The target was the bacterial leucine-responsive regulatory protein.

Target sequence: MIDDIDIQILNILQEKARIPNAEVARQVGMAPSAVLERIRKLEERGIIEGYEVRLNPEPFGQGLTAFITVAATRAGNGRLAGELASITGVQEVHQVAGEDGYLVKLRVAGTTALGRILRDELAAIEGVRSTRTQIVLNTVKETRRIDLENSTGSR

Starting binder: SMSFEGMSREEIEAEIEYQVRQALEAIRYFLENNPDLSEKRRRQLEEWIELEEEDLRERAELRRLEAQ

The two are predicted to dock like this:
Amino acid sequence: MIDDIDIQILNILQEKARIPNAEVARQVGMAPSAVLERIRKLEERGIIEGYEVRLNPEPFGQGLTAFITVAATRAGNGRLAGELASITGVQEVHQVAGEDGYLVKLRVAGTTALGRILRDELAAIEGVRSTRTQIVLNTVKETRRIDLENSTGSR
Amino acid sequence: SMSFEGMSREEIEAEIEYQVRQALEAIRYFLENNPDLSEKRRRQLEEWIELEEEDLRERAELRRLEAQ
């Protein structure tokens, strides 16, 4: 089980993963060594899968986000998913229920780069029957945060 | 060597061009209906339209020359 102290630590880390152990300890009211031990156990149990930086993509010329629905032929193999995932600029590949295909999240420099990927990479993959592209006009919310409010029995 | 199943190279190019044109129309509509966009975002969207329209014109010119 994950207790209330673990939840507090995880919420702090989801907000700022690069934080001194002493600061986490101060916020949760524990000794730094105790916090470190709890974090190591959360990592060992696979609750914490890793740590990442969040980058603003615009200084790197990656301000266009698009979602591409890929209709597959009825082959149903993992080779298509792997080929989609290997395209430069693809951030997510999801096989979706109720459709024979995938939902792909792509981040690129602009519409010219998008067109090139559609023509030269997506259309070239065996098993792609068709695509439908939706350019993101405005991102209202985008987060990897997991809501932990109801994760323990102590609520 | 691999392409959209059952489509010729010409049909694939036409389909992709259609998708790109639809995206440009969506961007124009958004610009017209959201006058309060930040200046940075407006310029970015306008630049995307300009660059892609130029690319579409160049592709159309190449098709005209190849057709005779």

All structures and effects described here came from comparing computed models of the complex, and none was measured.

## Trial 1: Q19Y

The starting binder served as the template. Q19, in its first helix, hydrogen-bonded to a target strand through the backbone of T131 and the side chains of T131 and T133. Here Q19Y lowered predicted binding. The variant could not be placed on the target with confidence. A glutamine amide can both donate and accept hydrogen bonds, and a long, rigid tyrosine probably could not reach the same partners.

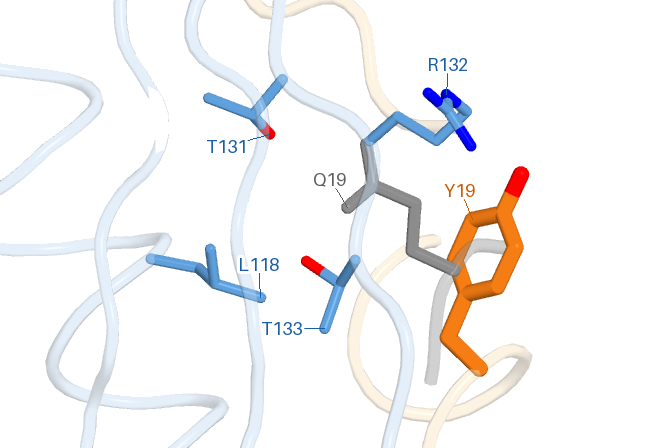
Q19Y near target L118, T131, R132 and T133, with the old side chain in gray, the new one in orange and target residues in blue. Dashes in these pictures mark polar contacts in a single prediction; some don't hold up in repeat predictions, and the text doesn't count them.

## Trial 2: I12Y/F30Q

In the binder's first helix, I12 only grazed target A123, while F30 rested against target L137. When the binder took on I12Y/F30Q, the predicted result was a loss of binding. No dependable complex emerged. Glutamine may have been too polar a partner for leucine, or tyrosine too bulky at position 12.

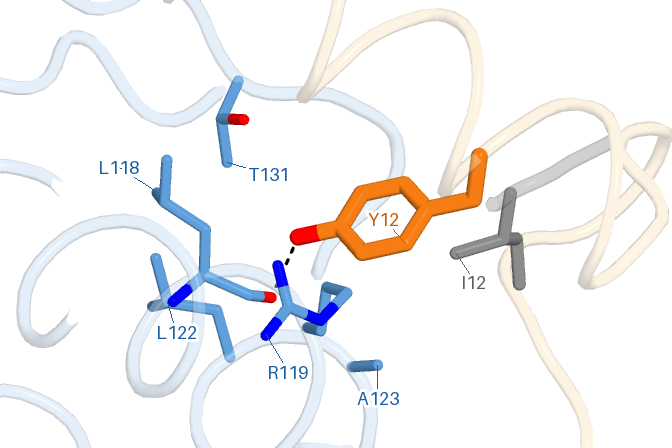
I12Y near target L118, R119, L122, A123 and T131.

## Trial 3: A26D/R41Y

A26, in the binder's first helix, lay at the edge of target L137. R41, in the second helix, hydrogen-bonded to the backbone of target loop residues V136 and L137. Introducing A26D/R41Y lowered the binder's predicted affinity. Its placement became uncertain. Tyrosine lacks arginine's flexible reach toward backbone carbonyls, and aspartate put a charge near a hydrophobic side chain, so either could have been responsible.

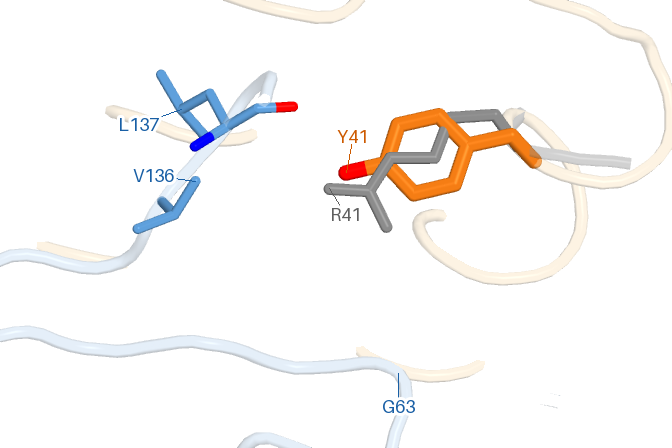
R41Y, laid onto the template's pose, with target G63, V136 and L137.

## Trial 4: W48N

W48, in the binder's second helix, lay against target G63, L64 and G110, and its backbone hydrogen-bonded to target T111. W48N was a predicted loss for binding. The model found no reliable arrangement for the two chains. Glycines leave the backbone exposed for a flat ring to cover, and a small, polar asparagine probably left much of that surface bare.

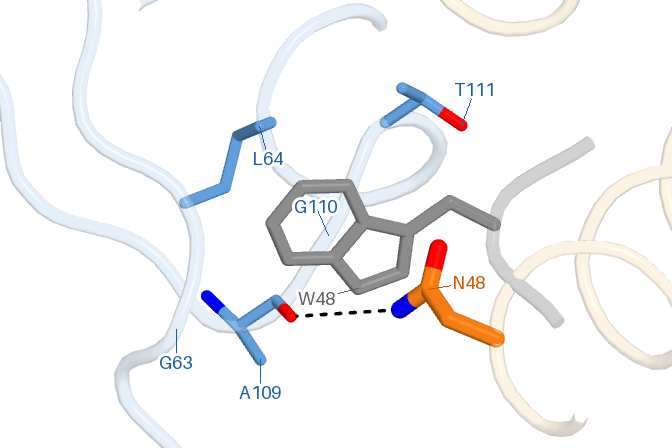
W48N near target G63, L64, A109, G110 and T111.

## Trial 5: F30L/D55L

Binder F30 contacted target L137, and D55, in the second helix, formed a salt bridge with target R119. Here F30L/D55L lowered modelled binding. The binding mode was left unresolved. Leucine kept position 30 hydrophobic but could not pair with arginine from position 55. The missing charge was a plausible cause, although the smaller side chain at 30 may also have mattered.

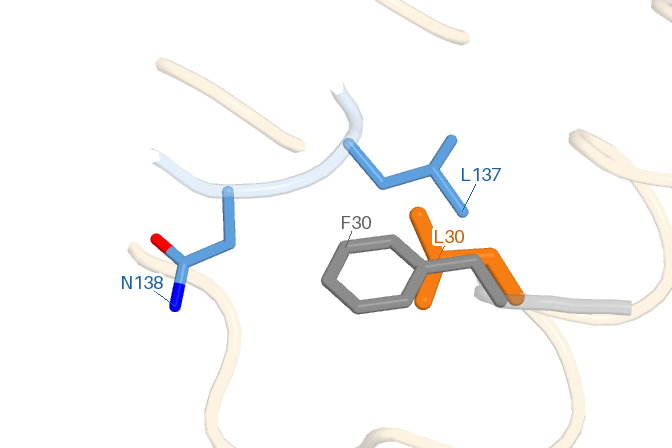
F30L, laid onto the template's pose, with target L137 and N138.

## Trial 6: F4L/R59A

F4, in the binder's N-terminal loop, nestled against target A123, V128 and T131. R59, in the second helix, touched target R119 despite their shared positive charge. With F4L/R59A, the expected result was a loss of binding. The variant had no trustworthy position on the target. Both mutations trimmed contact surface, which may have outweighed any relief from separating like charges.

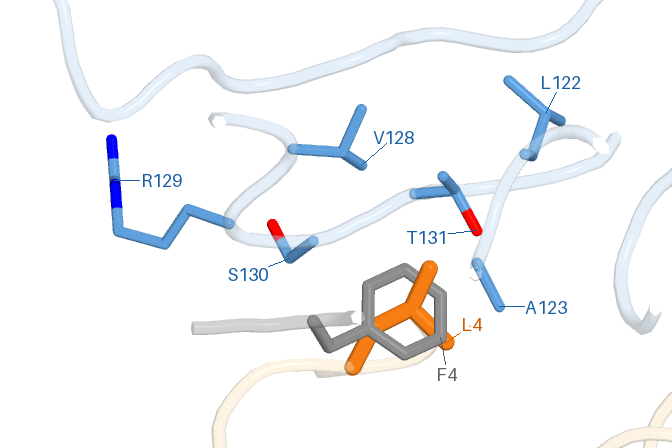
F4L near target L122, A123 and V128 through T131.

## Trial 7: F30K/E52L

Binder F30 leaned on target L137. E52, in the second helix, touched target T111 and hydrogen-bonded to the backbone and side chain of T112. Introducing F30K/E52L reduced computed affinity. No convincing complex was obtained. Each mutation seemed to mismatch its surroundings, placing a charge beside leucine and a side chain unable to hydrogen-bond beside threonines, but their effects could not be separated.

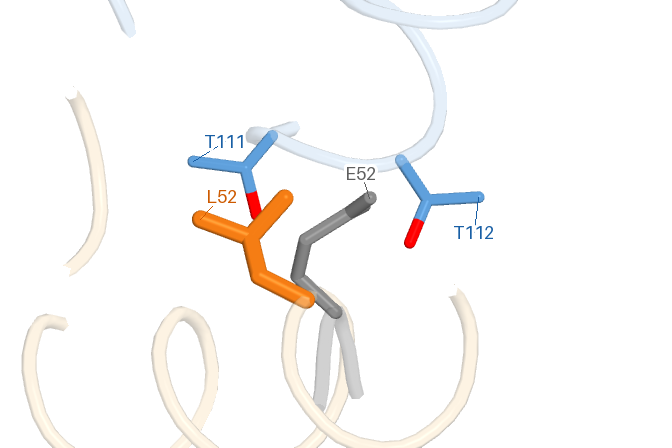
E52L, laid onto the template's pose, with target T111 and T112.

## Trial 8: S3R/W48L

S3, in the binder's N-terminal loop, had no lasting contact with the target, whereas W48 covered target G63, L64 and G110. S3R/W48L was a loss for predicted binding. The model could not settle on a pose. Given the result with W48N, position 48 was the likelier cause, suggesting that hydrophobicity alone could not replace a broad ring.

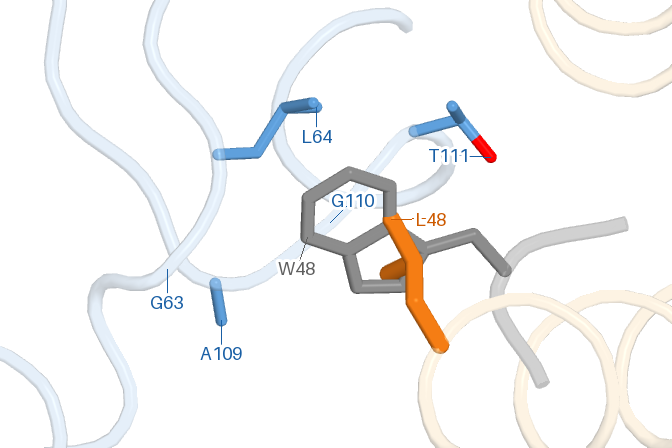
W48L near target G63, L64, A109, G110 and T111.

## Trial 9: Q19H/A23K

Binder Q19 hydrogen-bonded to target T131 and T133, and A23, one helical turn along, touched target I135. Here Q19H/A23K weakened predicted binding. The docking of the variant was unreliable. Histidine may have held its polar atoms in the wrong places, and lysine may have brought a charge into a hydrophobic contact.

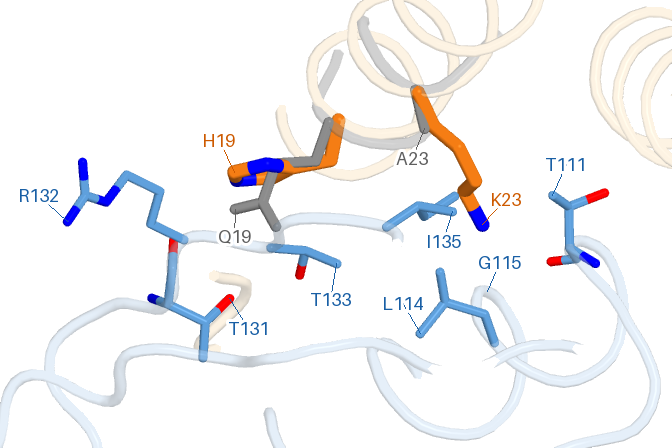
Q19H/A23K, laid onto the template's pose, with target T111, L114, G115, T131, R132, T133 and I135.

## Trial 10: F4M/W48Q

Binder F4 sat against target A123, V128 and T131, and W48 against target G63, L64 and G110. When the binder took on F4M/W48Q, the model indicated a loss of binding. It offered no credible placement. Both aromatic rings had given way to flexible chains, which probably covered these patches less well, though the share of each was unknown.

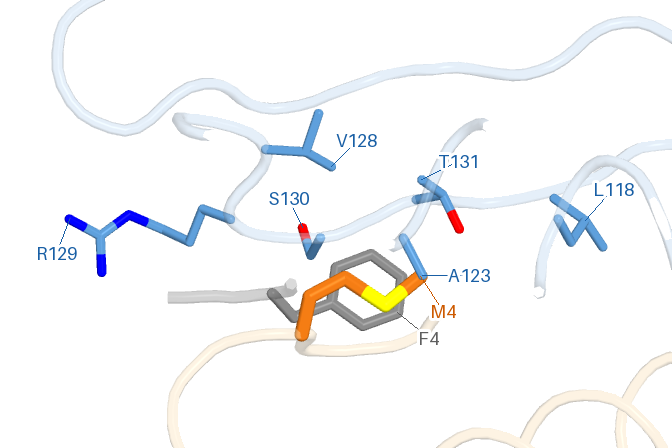
F4M near target L118, A123 and V128 through T131.

## Trial 11: E5R/W48Y

E5, in the binder's N-terminal loop, brushed target T73, V128 and R129, while W48 occupied the patch around target L64. Introducing E5R/W48Y lowered expected affinity. The complex was again poorly defined. Tyrosine may have been too small to replace tryptophan, but the charge reversal near target R129 could also have hurt.

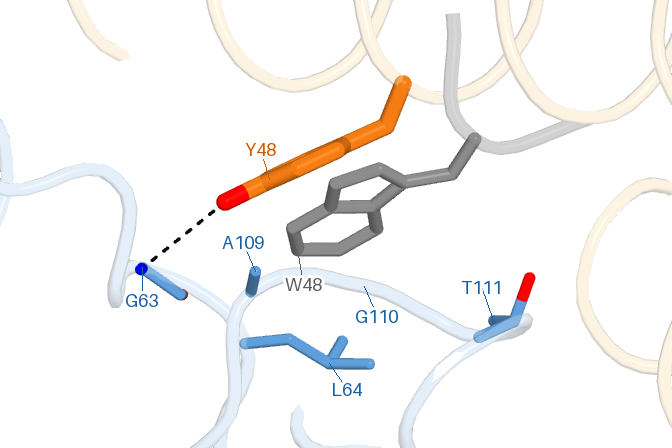
W48Y near target G63, L64, A109, G110 and T111.

## Trial 12: W48F/E52Y

Binder W48 and E52, a turn apart, together met the target around G110, T111 and T112. W48F/E52Y was a computed loss for binding. No pose could be trusted. Phenylalanine offered less surface than tryptophan, and tyrosine may have been too large for the hydrogen bonds at position 52. After this trial the starting binder was still the template.

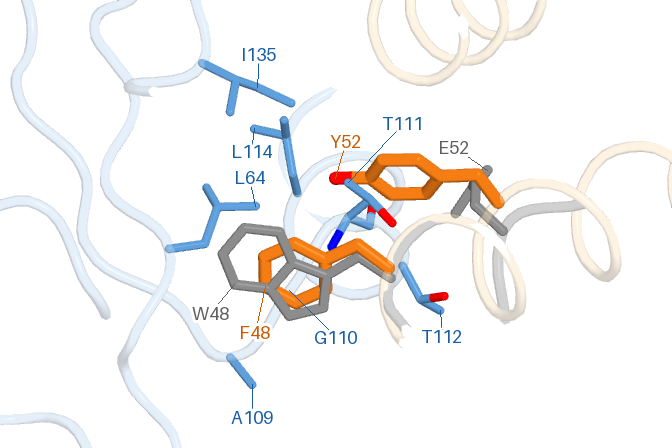
W48F/E52Y, laid onto the template's pose, with target L64, A109 through T112, L114 and I135.

## Trial 13: A23I

The methyl group of binder A23 touched target I135. Here A23I raised predicted binding. The isoleucine reached both T133 and I135 on the target strand. Elsewhere, binder I27 gained contact with target I135 and binder D55 with target T112, while binder F4 lost contact with target T131 and binder Q19 lost its hydrogen bond to target T133. The larger hydrophobic side chain probably filled space that alanine had left empty. This variant became the template.

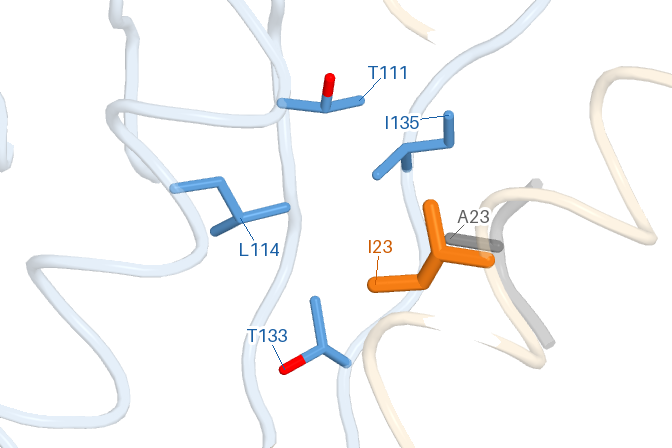
A23I near target T111, L114, T133 and I135.

## Trial 14: M2Y

M2, near the binder's N-terminus, hydrogen-bonded through its backbone to target S130. With M2Y, the predicted result was essentially no change in binding. The tyrosine made no persistent contact, but binder F4 now touched target S130. The flexible end of the chain may simply have traded one small interaction for another. The mutation was not kept.

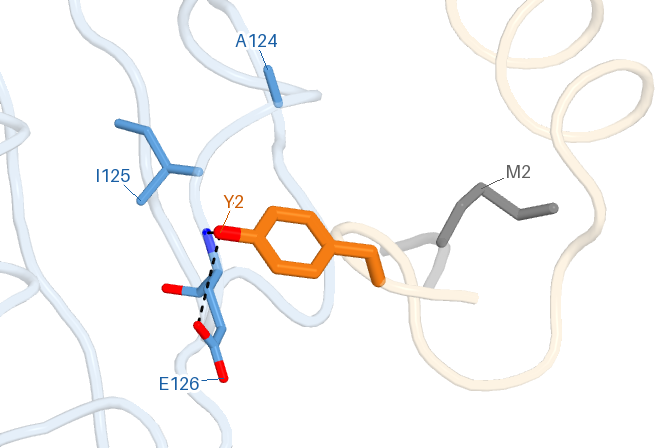
M2Y near target A124, I125 and E126, with the old binder laid onto the new pose.

## Trial 15: Q19R

In this template, binder Q19 hydrogen-bonded to both the backbone and side chain of target T131. Introducing Q19R sharply lowered predicted affinity. The variant could no longer be positioned reliably. Arginine is longer than glutamine, charged and unable to accept a hydrogen bond with its side chain, so it probably could not reproduce the amide's fit.

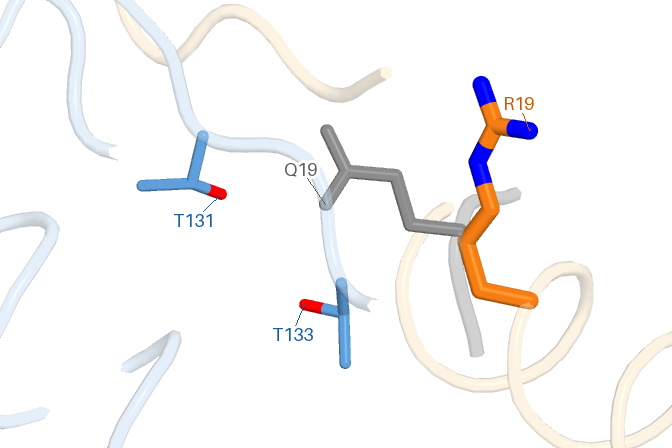
Q19R near target T131 and T133.

## Trial 16: Q19H

Binder Q19, hydrogen-bonded to target T131, was now changed to histidine without an accompanying mutation. Q19H was a large predicted loss for binding. No well-defined complex remained. Histidine can both donate and accept, so the site apparently needed glutamine's reach and shape as well as its polarity. This also suggested that the loss in trial 9 need not have come from A23K.

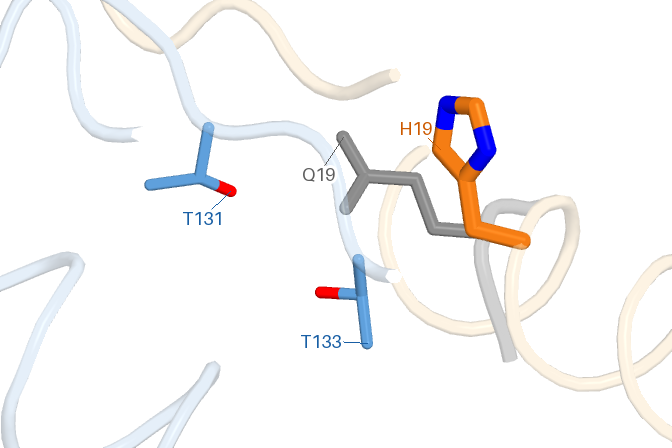
Q19H near target T131 and T133.

## Trial 17: F4W/V20L

Binder F4 lay against target A123, V128 and R129, with a backbone-to-backbone hydrogen bond to R129. V20, in the first helix, only skimmed target G115, L118 and R119. Here F4W/V20L raised modelled binding. W4 kept the contacts with A123 and V128 and the backbone bond, while L20 settled onto target G115. Leucine's extra length may have filled the hollow over the glycine, and the larger ring may have helped, but neither mutation was tested alone. Both entered the template.

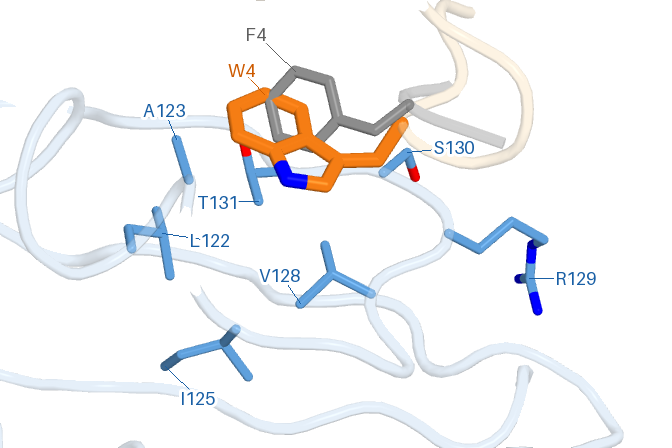
F4W near target L122, A123, I125 and V128 through T131.

## Trial 18: E17D/E52N

E17, in the binder's first helix, made only glancing contact with target R119. Binder E52 touched target T111 and hydrogen-bonded to the backbone of T112. When the binder took on E17D/E52N, the predicted result was an improvement in binding.

D17 formed a salt bridge with target R119, while binder E13 lost one. N52 hydrogen-bonded to target T111, touched both threonines and bonded to T112 through its own backbone. At the binder's N-terminus, S1 engaged target S130 and R132, W4 touched target S130, and S3 lost a hydrogen bond to the backbone of target R129. The shorter polar side chains may have suited the spacing better, although the gain could not be assigned to either. Both mutations were carried forward.

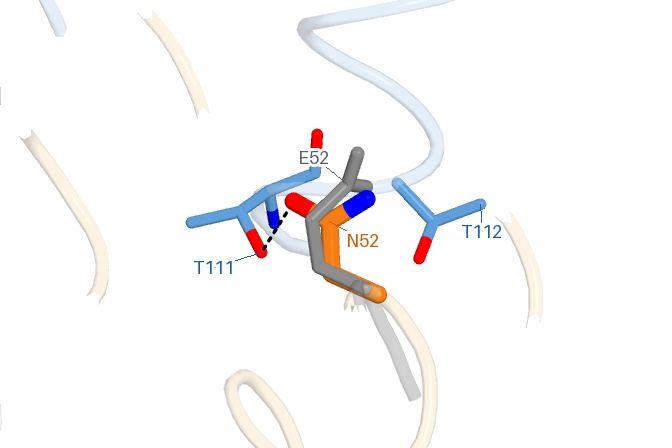
E52N near target T111 and T112.

## Trial 19: M2G/E13K

Binder M2 lay at the fringe of target R129 and S130. E13, in the first helix, rested on target R119, close to the like charge of target D120. Introducing M2G/E13K lowered computed affinity. G2 only brushed S130, and K13 still touched R119. Binder S1 lost its contacts with target S130 and R132, and binder R9 lost a hydrogen bond to the backbone of target R119. Glycine may have loosened the N-terminus, or lysine may have been repelled by R119. The template was retained.

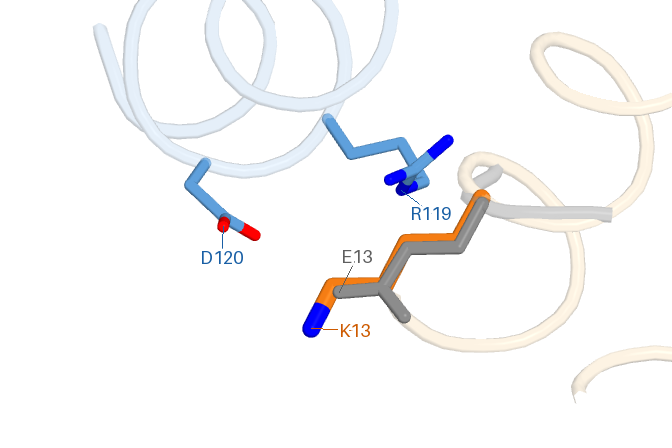
E13K near target R119 and D120.

## The resulting design

The best design came from trial 18 and carried F4W/E17D/V20L/A23I/E52N. It had a confidently modelled interface and was predicted to bind far better than the starting binder.

Final binder: SMSWEGMSREEIEAEIDYQLRQILEAIRYFLENNPDLSEKRRRQLEEWIELNEEDLRERAELRRLEAQ

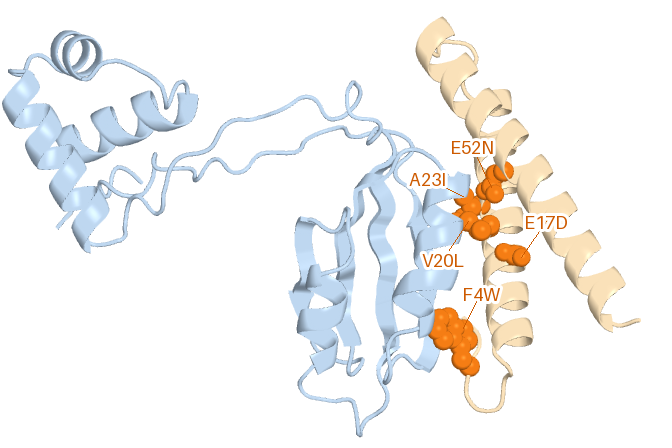
The final complex, with the target in pale blue, the binder in pale orange and side chains that differ from the start as orange spheres.

The predictions favored a hydrophobic face along the binder's first helix: I16 against target L118 and R119, L20 over target L114 and G115, I23 and I27 against target I135, and F30 on target L137. Enlarging position 23 to isoleucine was the only gain traced to a single mutation. Large aromatic rings were favored at position 4, beside target A123 and V128, and at position 48, over target G63, L64 and G110. Every variant lacking W48 or F30 fared worse, although among their replacements only W48N was tested alone.

The favored polar contacts were specific. Binder Q19 bonded to the backbone of target T131, and tyrosine, arginine and histidine each lowered predicted binding there. A small amide at binder position 52 suited target T111 and T112, binder D17 and D55 paired with target R119, and binder R41 reached the backbone of target L137. The predictions argued most clearly against replacing Q19 or shrinking W48. More tentatively, since the evidence came from paired mutations, they disfavored non-aromatic residues at position 4, leucine or tyrosine at position 52, and removing acidic side chains around target R119.